Side-chain replacements in an antibody Fv against a DUF4242 protein

The target is a DUF4242 domain-containing protein from Actinomycetes: MPRMVITHDVVEIERWLKGKDERAAALGAVGSDVTDFVAADGSTRIAVSATIHDRAALQALIDAPPPEVLAQMESHGVVPPLTVYVEQ

The starting Fv, with heavy (HC) and light (LC) chains each numbered sequentially, is: VH: QVQLVQSGAEVKKPGASVKVSCKASGYTFTDHWMNWVRQAPRQGLEWMGMINPYNGDTRYAQKFKDRVTMTRDTSTSTVYMELSSLRSEDTAVYYCARKYGLLISGGYSDYWGQGTLVTVSS VL: DIVMTQTPLSLSVTPGQPASISCRSSESLENFFDINDLYWYLHKPGQPPQLLIYLASNRASGVPDRFSGSGSGTDFTLKISRVEAEDVGVYYCMQSITGRPTFGGGTKVEIK

This is the structural model for those sequences.
């Protein structure tokens, strides 16, 4: 099963990190082993890695996110757009 | 609740410029890119470009890249599209439309402004 | 730019009869995830465009189930199982696979 990395900016690192459990739960329907990363340079750039079990469901979530997912992302301080990397 | 309100109709002469505004409300302005799409009389829809209101980044259709400038003002939740060196074929209704989708690629426009008629005549 | 070709240019349909609109793209619209970035809009006179179908086959919220989308790769179809008076307007397919959307030329649907 492929690994995936998503990167994006956040408004504030501490706010983003507080959302870890909600994010892992939201991604649990499409993947597992959700891990958060912050930029070592002190910027507000972050990464999330995961193992993906359902590629189509993930793409639908990205391209047509439900309103509650958008609200959760806003509450965590997510700044779109996202960049997605997929293991080769 | 999401609402995009555009500036009023304009009449311009060839060679002039036009700047159309689009004021957003009912959502977090900086969370969504904003598309600009136009429709000339008896023609289809044509994407002109988009702007990220968070940082001002833009992506323009190749056809317009030398004549279009998109800007935003986060304090008023407003995006602007300016088209220069107007020609008669630029007569069209211009729409702003909120991009729905988390990537630059993919996604669609879910809420549209009411449209702004720009008429270019000599 | 990806060229989107719609056929037919217009349809005149008896109320209650089906309608079918074809959209062909110059390049495959399947993204890395094998999802087709193909969308259908309805543009009624005096209104902004309204989304009908996203990702080739999913109905947008509030869109009646008489609308359906299908297809993959470069060939896509919008079907209206029973055309009603409120369905009159110009239908557009649109792709956004590279973040530079392009639209088809449109298909005008009228009631005869």
């Amino acid at each position: 099963m492929p690994r995936m990395v998503i990167t994006h900016d956040v408004v504030e690192i501490e706010r983003w990190l507080k959302g870890k459990d909600e994010r892992a739960a939201a991604l649990g329907a499409v993947g597992s082993d959700v891990t958060d990363f912050v930029a070592a340079d002190g910027s507000t750039r972050i990464a999330v890695s995961a193992t993906i079990h359902d590629r189509a469901a993930l793409q639908a979530l990205i391209d047509a996110p439900p309103p509650e997912v958008l609200a959760q992302m806003e509450s965590h301080g997510v700044v779109p757009p996202l960049t997605v990397y997929v293991e080769q | 609740q999401v609402q995009l309100v555009q500036s009023g109709a304009e009449v311009k002469k060839p060679g002039a410029s036009v700047k159309v505004s689009c004021k957003a409300s009912g959502y977090t302005f900086t969370d969504h890119w904003m598309n600009w799409v136009r429709q000339a009389p008896r023609q289809g829809l044509e994407w002109m470009g988009m702007i990220n209101p968070y940082n001002g980044d833009t992506r323009y259709a190749q056809k317009f890249k030398d004549r279009v400038t998109m800007t935003r003002d986060t304090s008023t939740s407003t995006v602007y599209m300016e088209l220069s060196s107007l020609r008669s074929e630029d007569t069209a209704v211009y729409y702003c439309a909120r991009k729905y989708g988390l990537l630059i690629s993919g996604g669609y426009s879910d809420y549209w402004g009411q449209g702004t008629l720009v008429t270019v005549s000599s | 730019d990806i060229v989107m070709t719609q056929t037919p240019l217009s349809l005149s349909v008896t109320p209650g009869q089906p309608a079918s609109i074809s959209c062909r793209s110059s390049e495959s619209l399947e993204n890395f995830f094998d999802i087709n970035d193909l969308y259908w809009y309805l543009h009624k006179p005096g209104q902004p465009p309204q989304l009908l179908i996203y990702l080739a086959s999913n109905r947008a919220s509030g869109v009646p189930d008489r609308f359906s989308g299908s297809g993959s790769g470069t060939d896509f179809t919008l079907k209206i199982s029973r055309v009603e008076a409120e369905d009159v307007g110009v239908y557009y397919c649109m792709q956004s696979i590279t973040g530079r959307p392009t639209f088809g030329g449109g298909t005008k649907v009228e009631i005869k």

All structures and effects here come from computational prediction, and none has been measured in an experiment.

The starting Fv is the first template, and it receives HC N52S. This CDR-H2 asparagine only grazes target P80 and P81. Computed binding is about the same, so the template is kept. Serine makes no steady contact, while LC F33 gains one with target M4. The asparagine appears to contribute little.

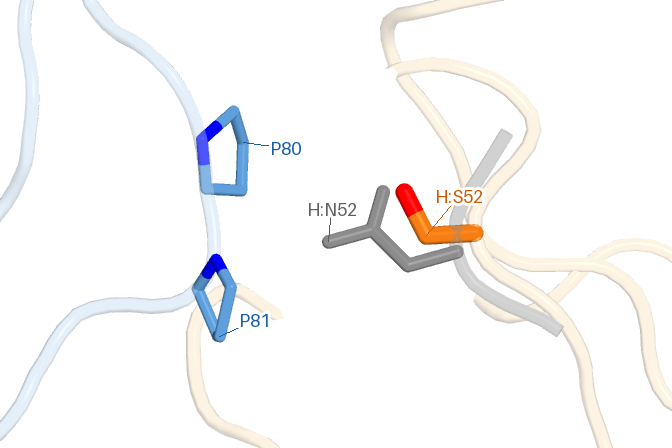
HC N52S, with the old side chain in gray, the new in orange, and target P80 and P81 in blue. Dashes in these pictures mark polar contacts in a single prediction; the text goes by what most predictions agree on, which may be fewer bonds.

HC L102V+L103I changes two CDR-H3 leucines. L102 forms backbone-to-backbone hydrogen bonds with target I62 and L82, and its side chain nestles among I62, P65, M73 and L82. HC L103 lies against target I62, L82 and V84. Computed binding goes down sharply. The variant cannot be placed reliably on the target. Branching near the backbone may disturb the loop, but neither replacement can be blamed alone.

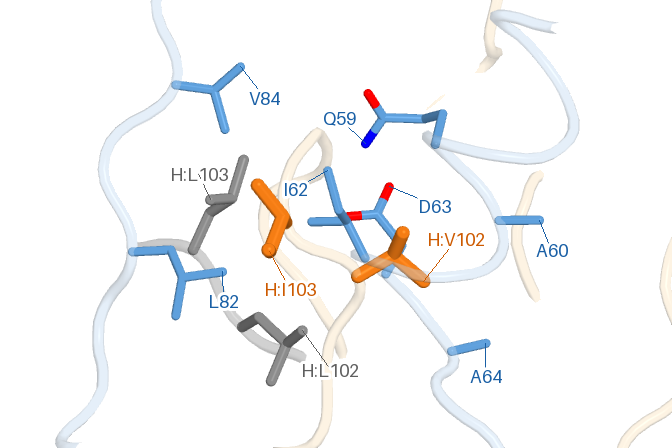
HC L102V+L103I, laid onto the template's pose, near target I62, L82 and V84.

HC L102F + LC F33V alters the same leucine and a CDR-L1 ring that touches target L58, Q59 and V86. The pair is computed to be strongly unfavorable. No dependable complex emerges, so crowding at HC 102 and lost nonpolar contact at LC 33 are only possibilities.

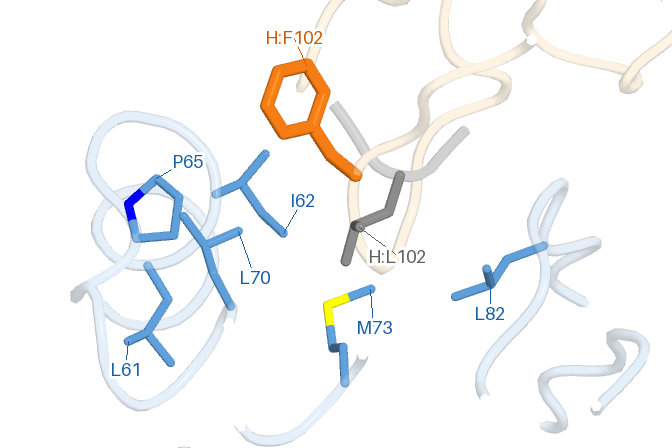
HC L102F among target I62, P65, M73 and L82.

In HC Y54I+S105H, the original CDR-H2 tyrosine rests on target V79, and the CDR-H3 serine brushes target D63. The predicted effect is large and negative. The binding geometry becomes uncertain. Losing the ring, adding bulk at HC 105, or both could be responsible.

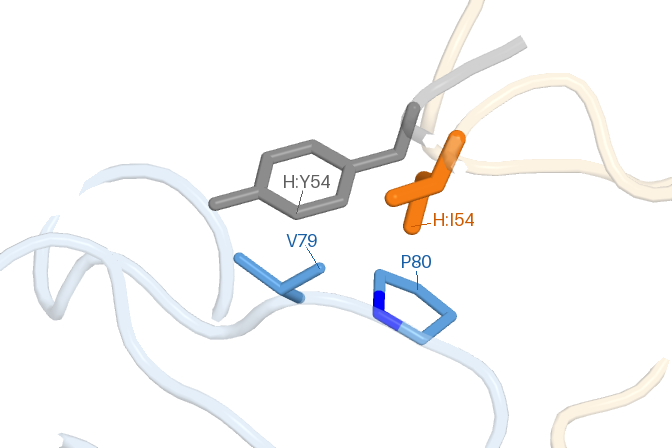
HC Y54I beside target V79 and P80.

HC L102W+S105N enlarges both the leucine between target I62 and L82 and the serine near target D63. Computed binding goes down. There is no trustworthy structure to interpret, although tryptophan may be too bulky for the leucine's site.

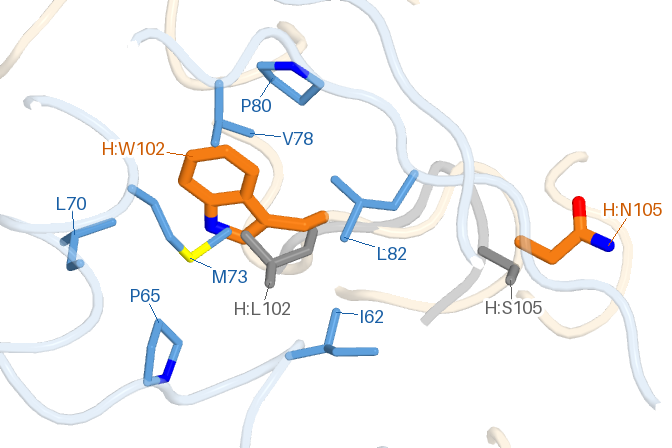
HC L102W+S105N with target I62, P65, M73 and L82.

HC H32L replaces a CDR-H1 histidine that just reaches target L70. The predicted effect is neutral, and histidine stays in the template. Leucine does settle against L70, but this added nonpolar contact seems to matter little.

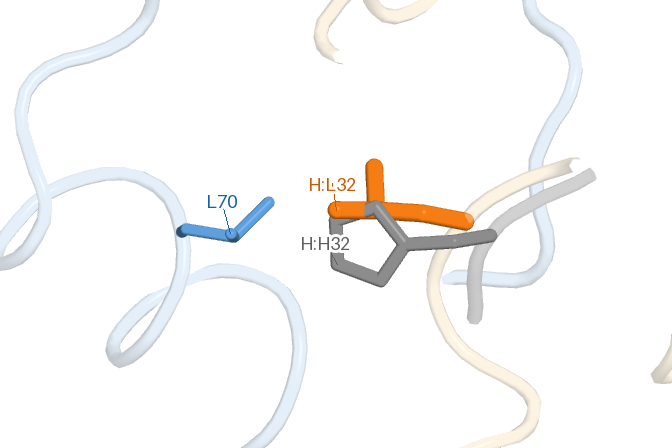
HC H32L next to target L70.

HC L103T puts a smaller, more polar residue in place of the leucine touching target I62, L82 and V84. Computed binding goes up, and the variant becomes the template. Threonine keeps the I62 and L82 contacts and gives up V84, while LC D34 gains a salt bridge to target R55. Less bulk here may let the neighboring loops seat better.

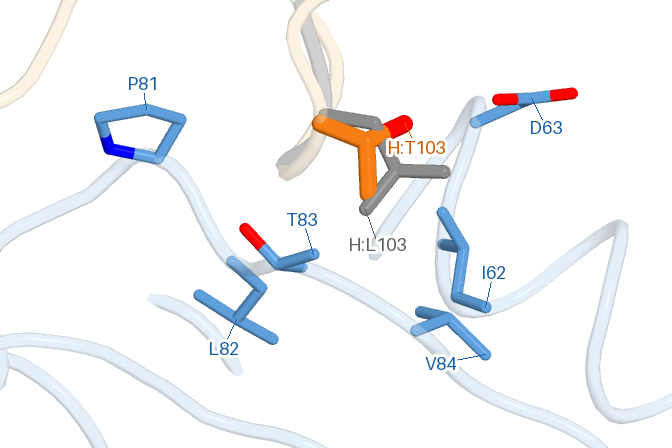
HC L103T with target I62, L82 and V84.

HC Y100F+L102W combines tryptophan at 102 with removal of a CDR-H3 hydroxyl. Y100 lies against target A64, P65 and L70 and hydrogen-bonds to the P65 backbone, while HC L102 retains its original contacts. The combination is computed to be highly unfavorable. It yields no reliable pose, and the cost of the missing hydroxyl cannot be separated from that of the large ring.

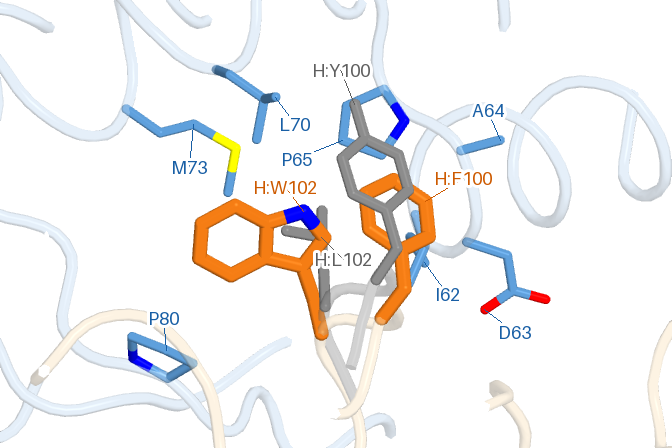
HC Y100F+L102W near target I62, A64, P65, L70 and M73.

HC L102N sets an amide of similar size where leucine meets target I62, P65, M73 and L82. Computed binding goes down steeply. The Fv no longer has a well-defined position. An amide probably sheds water on entering this nonpolar pocket without finding partners to compensate.

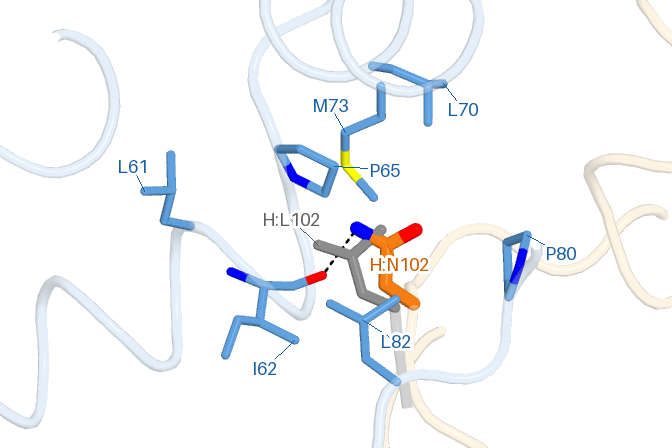
HC L102N surrounded by target I62, P65, M73 and L82.

HC D31M replaces a CDR-H1 aspartate that sits close to the like charge of target E74. The predicted effect is positive, and M31 joins T103 in the template's HC. Methionine lies along target E74 and P80, so it plausibly both relieves repulsion and adds packing.

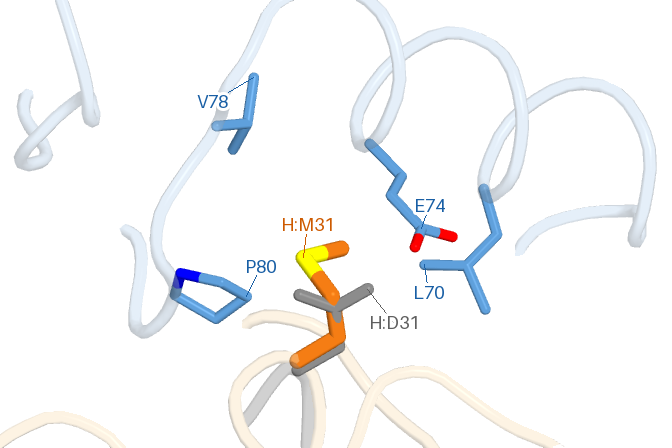
HC D31M beside target E74 and P80.

HC M31S shortens the side chain that now meets target E74 and P80. This is computed to be unfavorable, and methionine stays. Serine makes only glancing contact with P80. Since both residues are uncharged, the comparison suggests that methionine offers useful packing beyond removal of the charge.

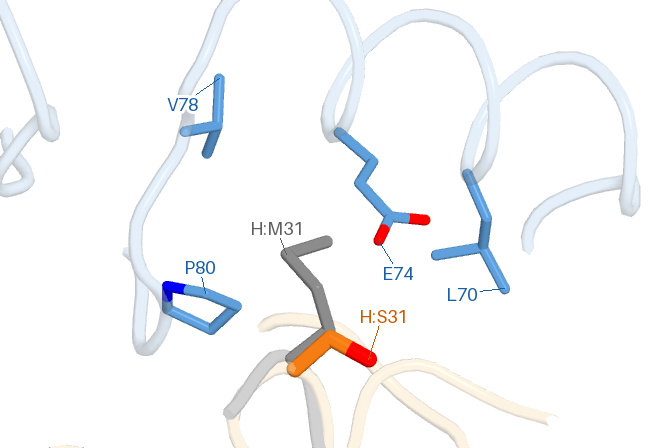
HC M31S beside target E74 and P80.

LC F33H changes a ring that, in the current template, contacts target R55, L58, Q59, V84 and V86. Computed binding holds steady, and phenylalanine is retained. Histidine keeps only R55 and Q59, while HC M31 gains target L70. The lost nonpolar contacts may be dispensable, or offset by that gain.

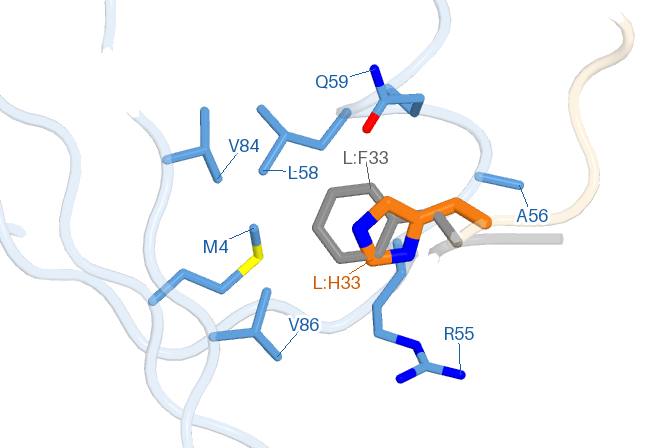
LC F33H with target R55, L58, Q59, V84 and V86.

HC W33F trims the CDR-H1 ring resting on target P81. There is no appreciable predicted effect, so the template is unchanged. Phenylalanine meets the same proline, which suggests that the smaller aromatic face is enough.

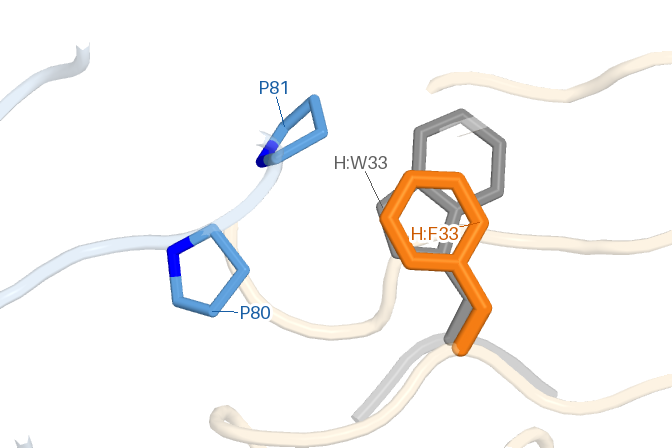
HC W33F near target P80 and P81.

HC L102I exchanges the leucine among target I62, P65, M73 and L82 for its isomer. Computed binding goes down. Isoleucine preserves the backbone hydrogen bonds and most of the packing but loses P65, while HC Y54 gains target V11. With size and nonpolar character conserved, the pocket appears sensitive to where the side chain branches.

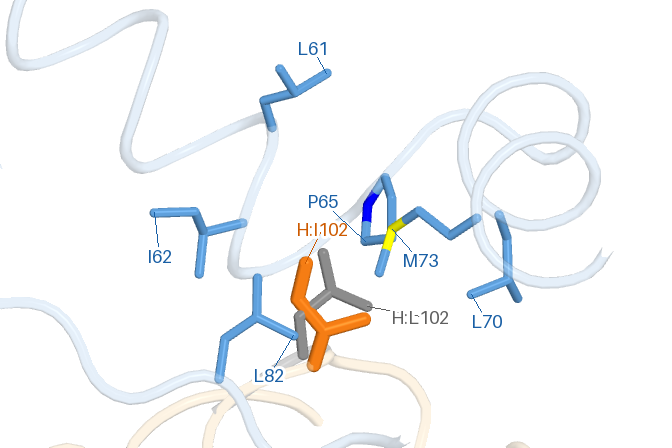
HC L102I among target I62, P65, M73 and L82.

HC T103W introduces a large ring where threonine touches target I62 and L82. The predicted effect is negative. Tryptophan contacts target Q59, I62 and V84 and hydrogen-bonds to D63, but leaves L82. Elsewhere, HC M31 reaches target L70, and LC F33 trades target L58 for M4. The added contacts do not explain the decline, though it fits a preference for less bulk at HC 103.

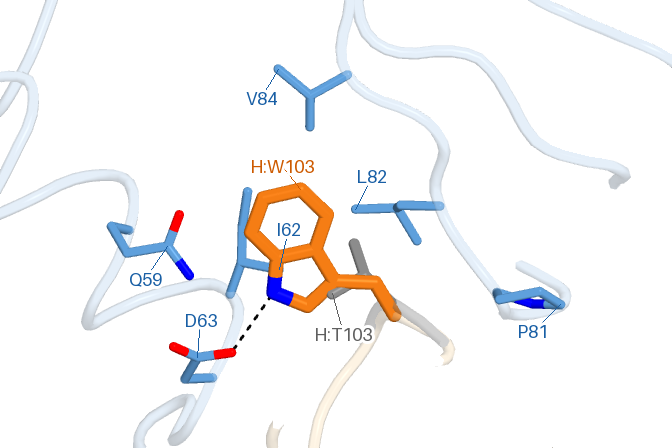
HC T103W with target Q59, I62, D63, L82 and V84.

HC Y100F+L102G removes the hydroxyl bonded to the target P65 backbone and the side chain filling the adjacent pocket. The variant is computed to be very unfavorable. F100 keeps the ring contacts without the hydrogen bond, and G102 keeps the backbone bonds without the packing. HC T103 also loses target I62, while HC H32 gains target L70. An emptied pocket is a likely contributor, but the hydroxyl may matter too.

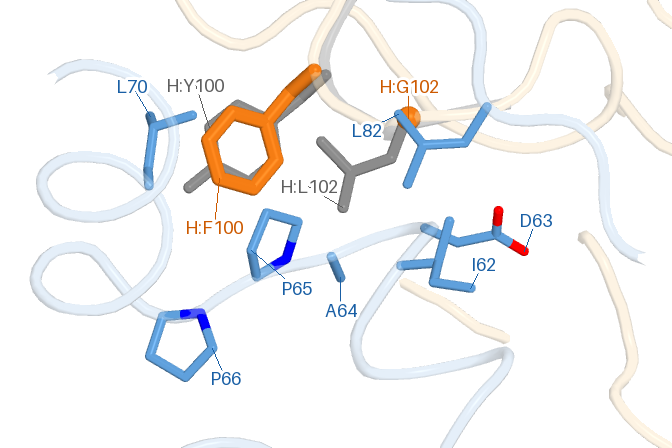
HC Y100F+L102G near target I62, A64, P65, L70 and L82.

HC W33F+T103A shrinks both the ring on target P81 and the threonine against target I62 and L82. Computed binding goes up, and both replacements enter the template. HC F33 still meets P81, whereas A103 only skims target I62, P81 and L82. HC M31 adds target L70, and LC F33 exchanges target L58 for M4. Because W33F alone is neutral on the same template, alanine probably supplies the gain, perhaps by giving the loop room to settle.

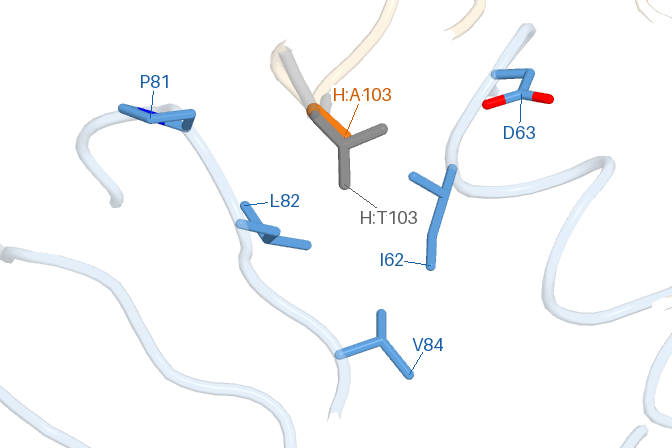
HC T103A beside target I62, P81 and L82.

HC M31I+L102Y replaces the methionine spanning target L70, E74 and P80, along with the leucine among target I62, P65, M73 and L82. The predicted effect is strongly negative. I31 retains only E74. Y102 keeps the backbone bonds, but its ring leaves I62 and P65 to lie against target L70, M73, V78, P80 and L82. HC H32 gains target L70, HC F33 reaches target P80, and HC N52 hydrogen-bonds to that proline's backbone. Packing is lost between HC T28 and target E74, and between LC N31 and target Q59. The ring may be shifting the interface, although neither replacement is isolated.

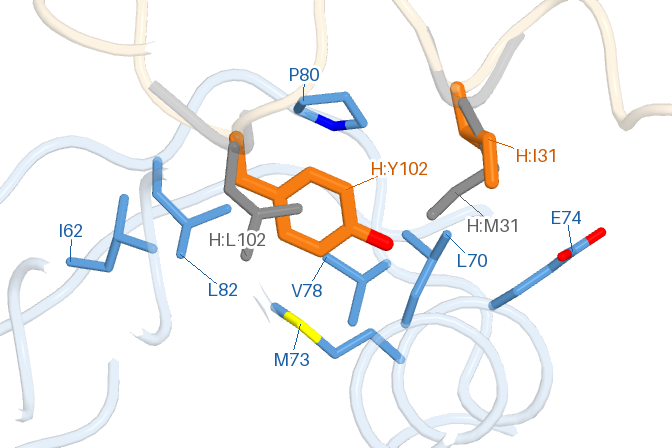
HC M31I+L102Y with target I62, L70, M73, E74, P80 and L82.

The best design carries HC D31M+W33F+L103A, and its computed binding is far above that of the starting Fv: VH: QVQLVQSGAEVKKPGASVKVSCKASGYTFTMHFMNWVRQAPRQGLEWMGMINPYNGDTRYAQKFKDRVTMTRDTSTSTVYMELSSLRSEDTAVYYCARKYGLAISGGYSDYWGQGTLVTVSS VL: DIVMTQTPLSLSVTPGQPASISCRSSESLENFFDINDLYWYLHKPGQPPQLLIYLASNRASGVPDRFSGSGSGTDFTLKISRVEAEDVGVYYCMQSITGRPTFGGGTKVEIK

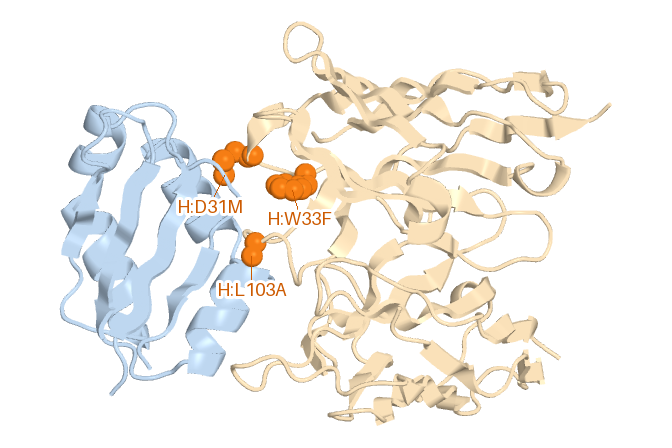
The final complex, with the target in pale blue, the Fv in pale orange, and side chains that differ from the start as orange spheres.

Against this target, the predictions favor an interface anchored by leucine at HC 102, with its backbone bonded to target I62 and L82 and its side chain in the pocket they form with P65 and M73. Next door, at HC 103, they favor a small residue such as alanine. At HC 31 they prefer a long, uncharged side chain that reaches target E74 and P80. Either phenylalanine or tryptophan at HC 33 covers target P81, and LC 33 accepts phenylalanine or histidine near target R55 and Q59. HC Y100 on target P65 and HC Y54 on target V79 are reasonable to keep, although neither is varied alone.

The predictions argue against a polar or differently shaped residue at HC 102, bulk at HC 103, and an acidic or very short side chain at HC 31. They appear to reward a close fit at these positions more than additional contacts as such.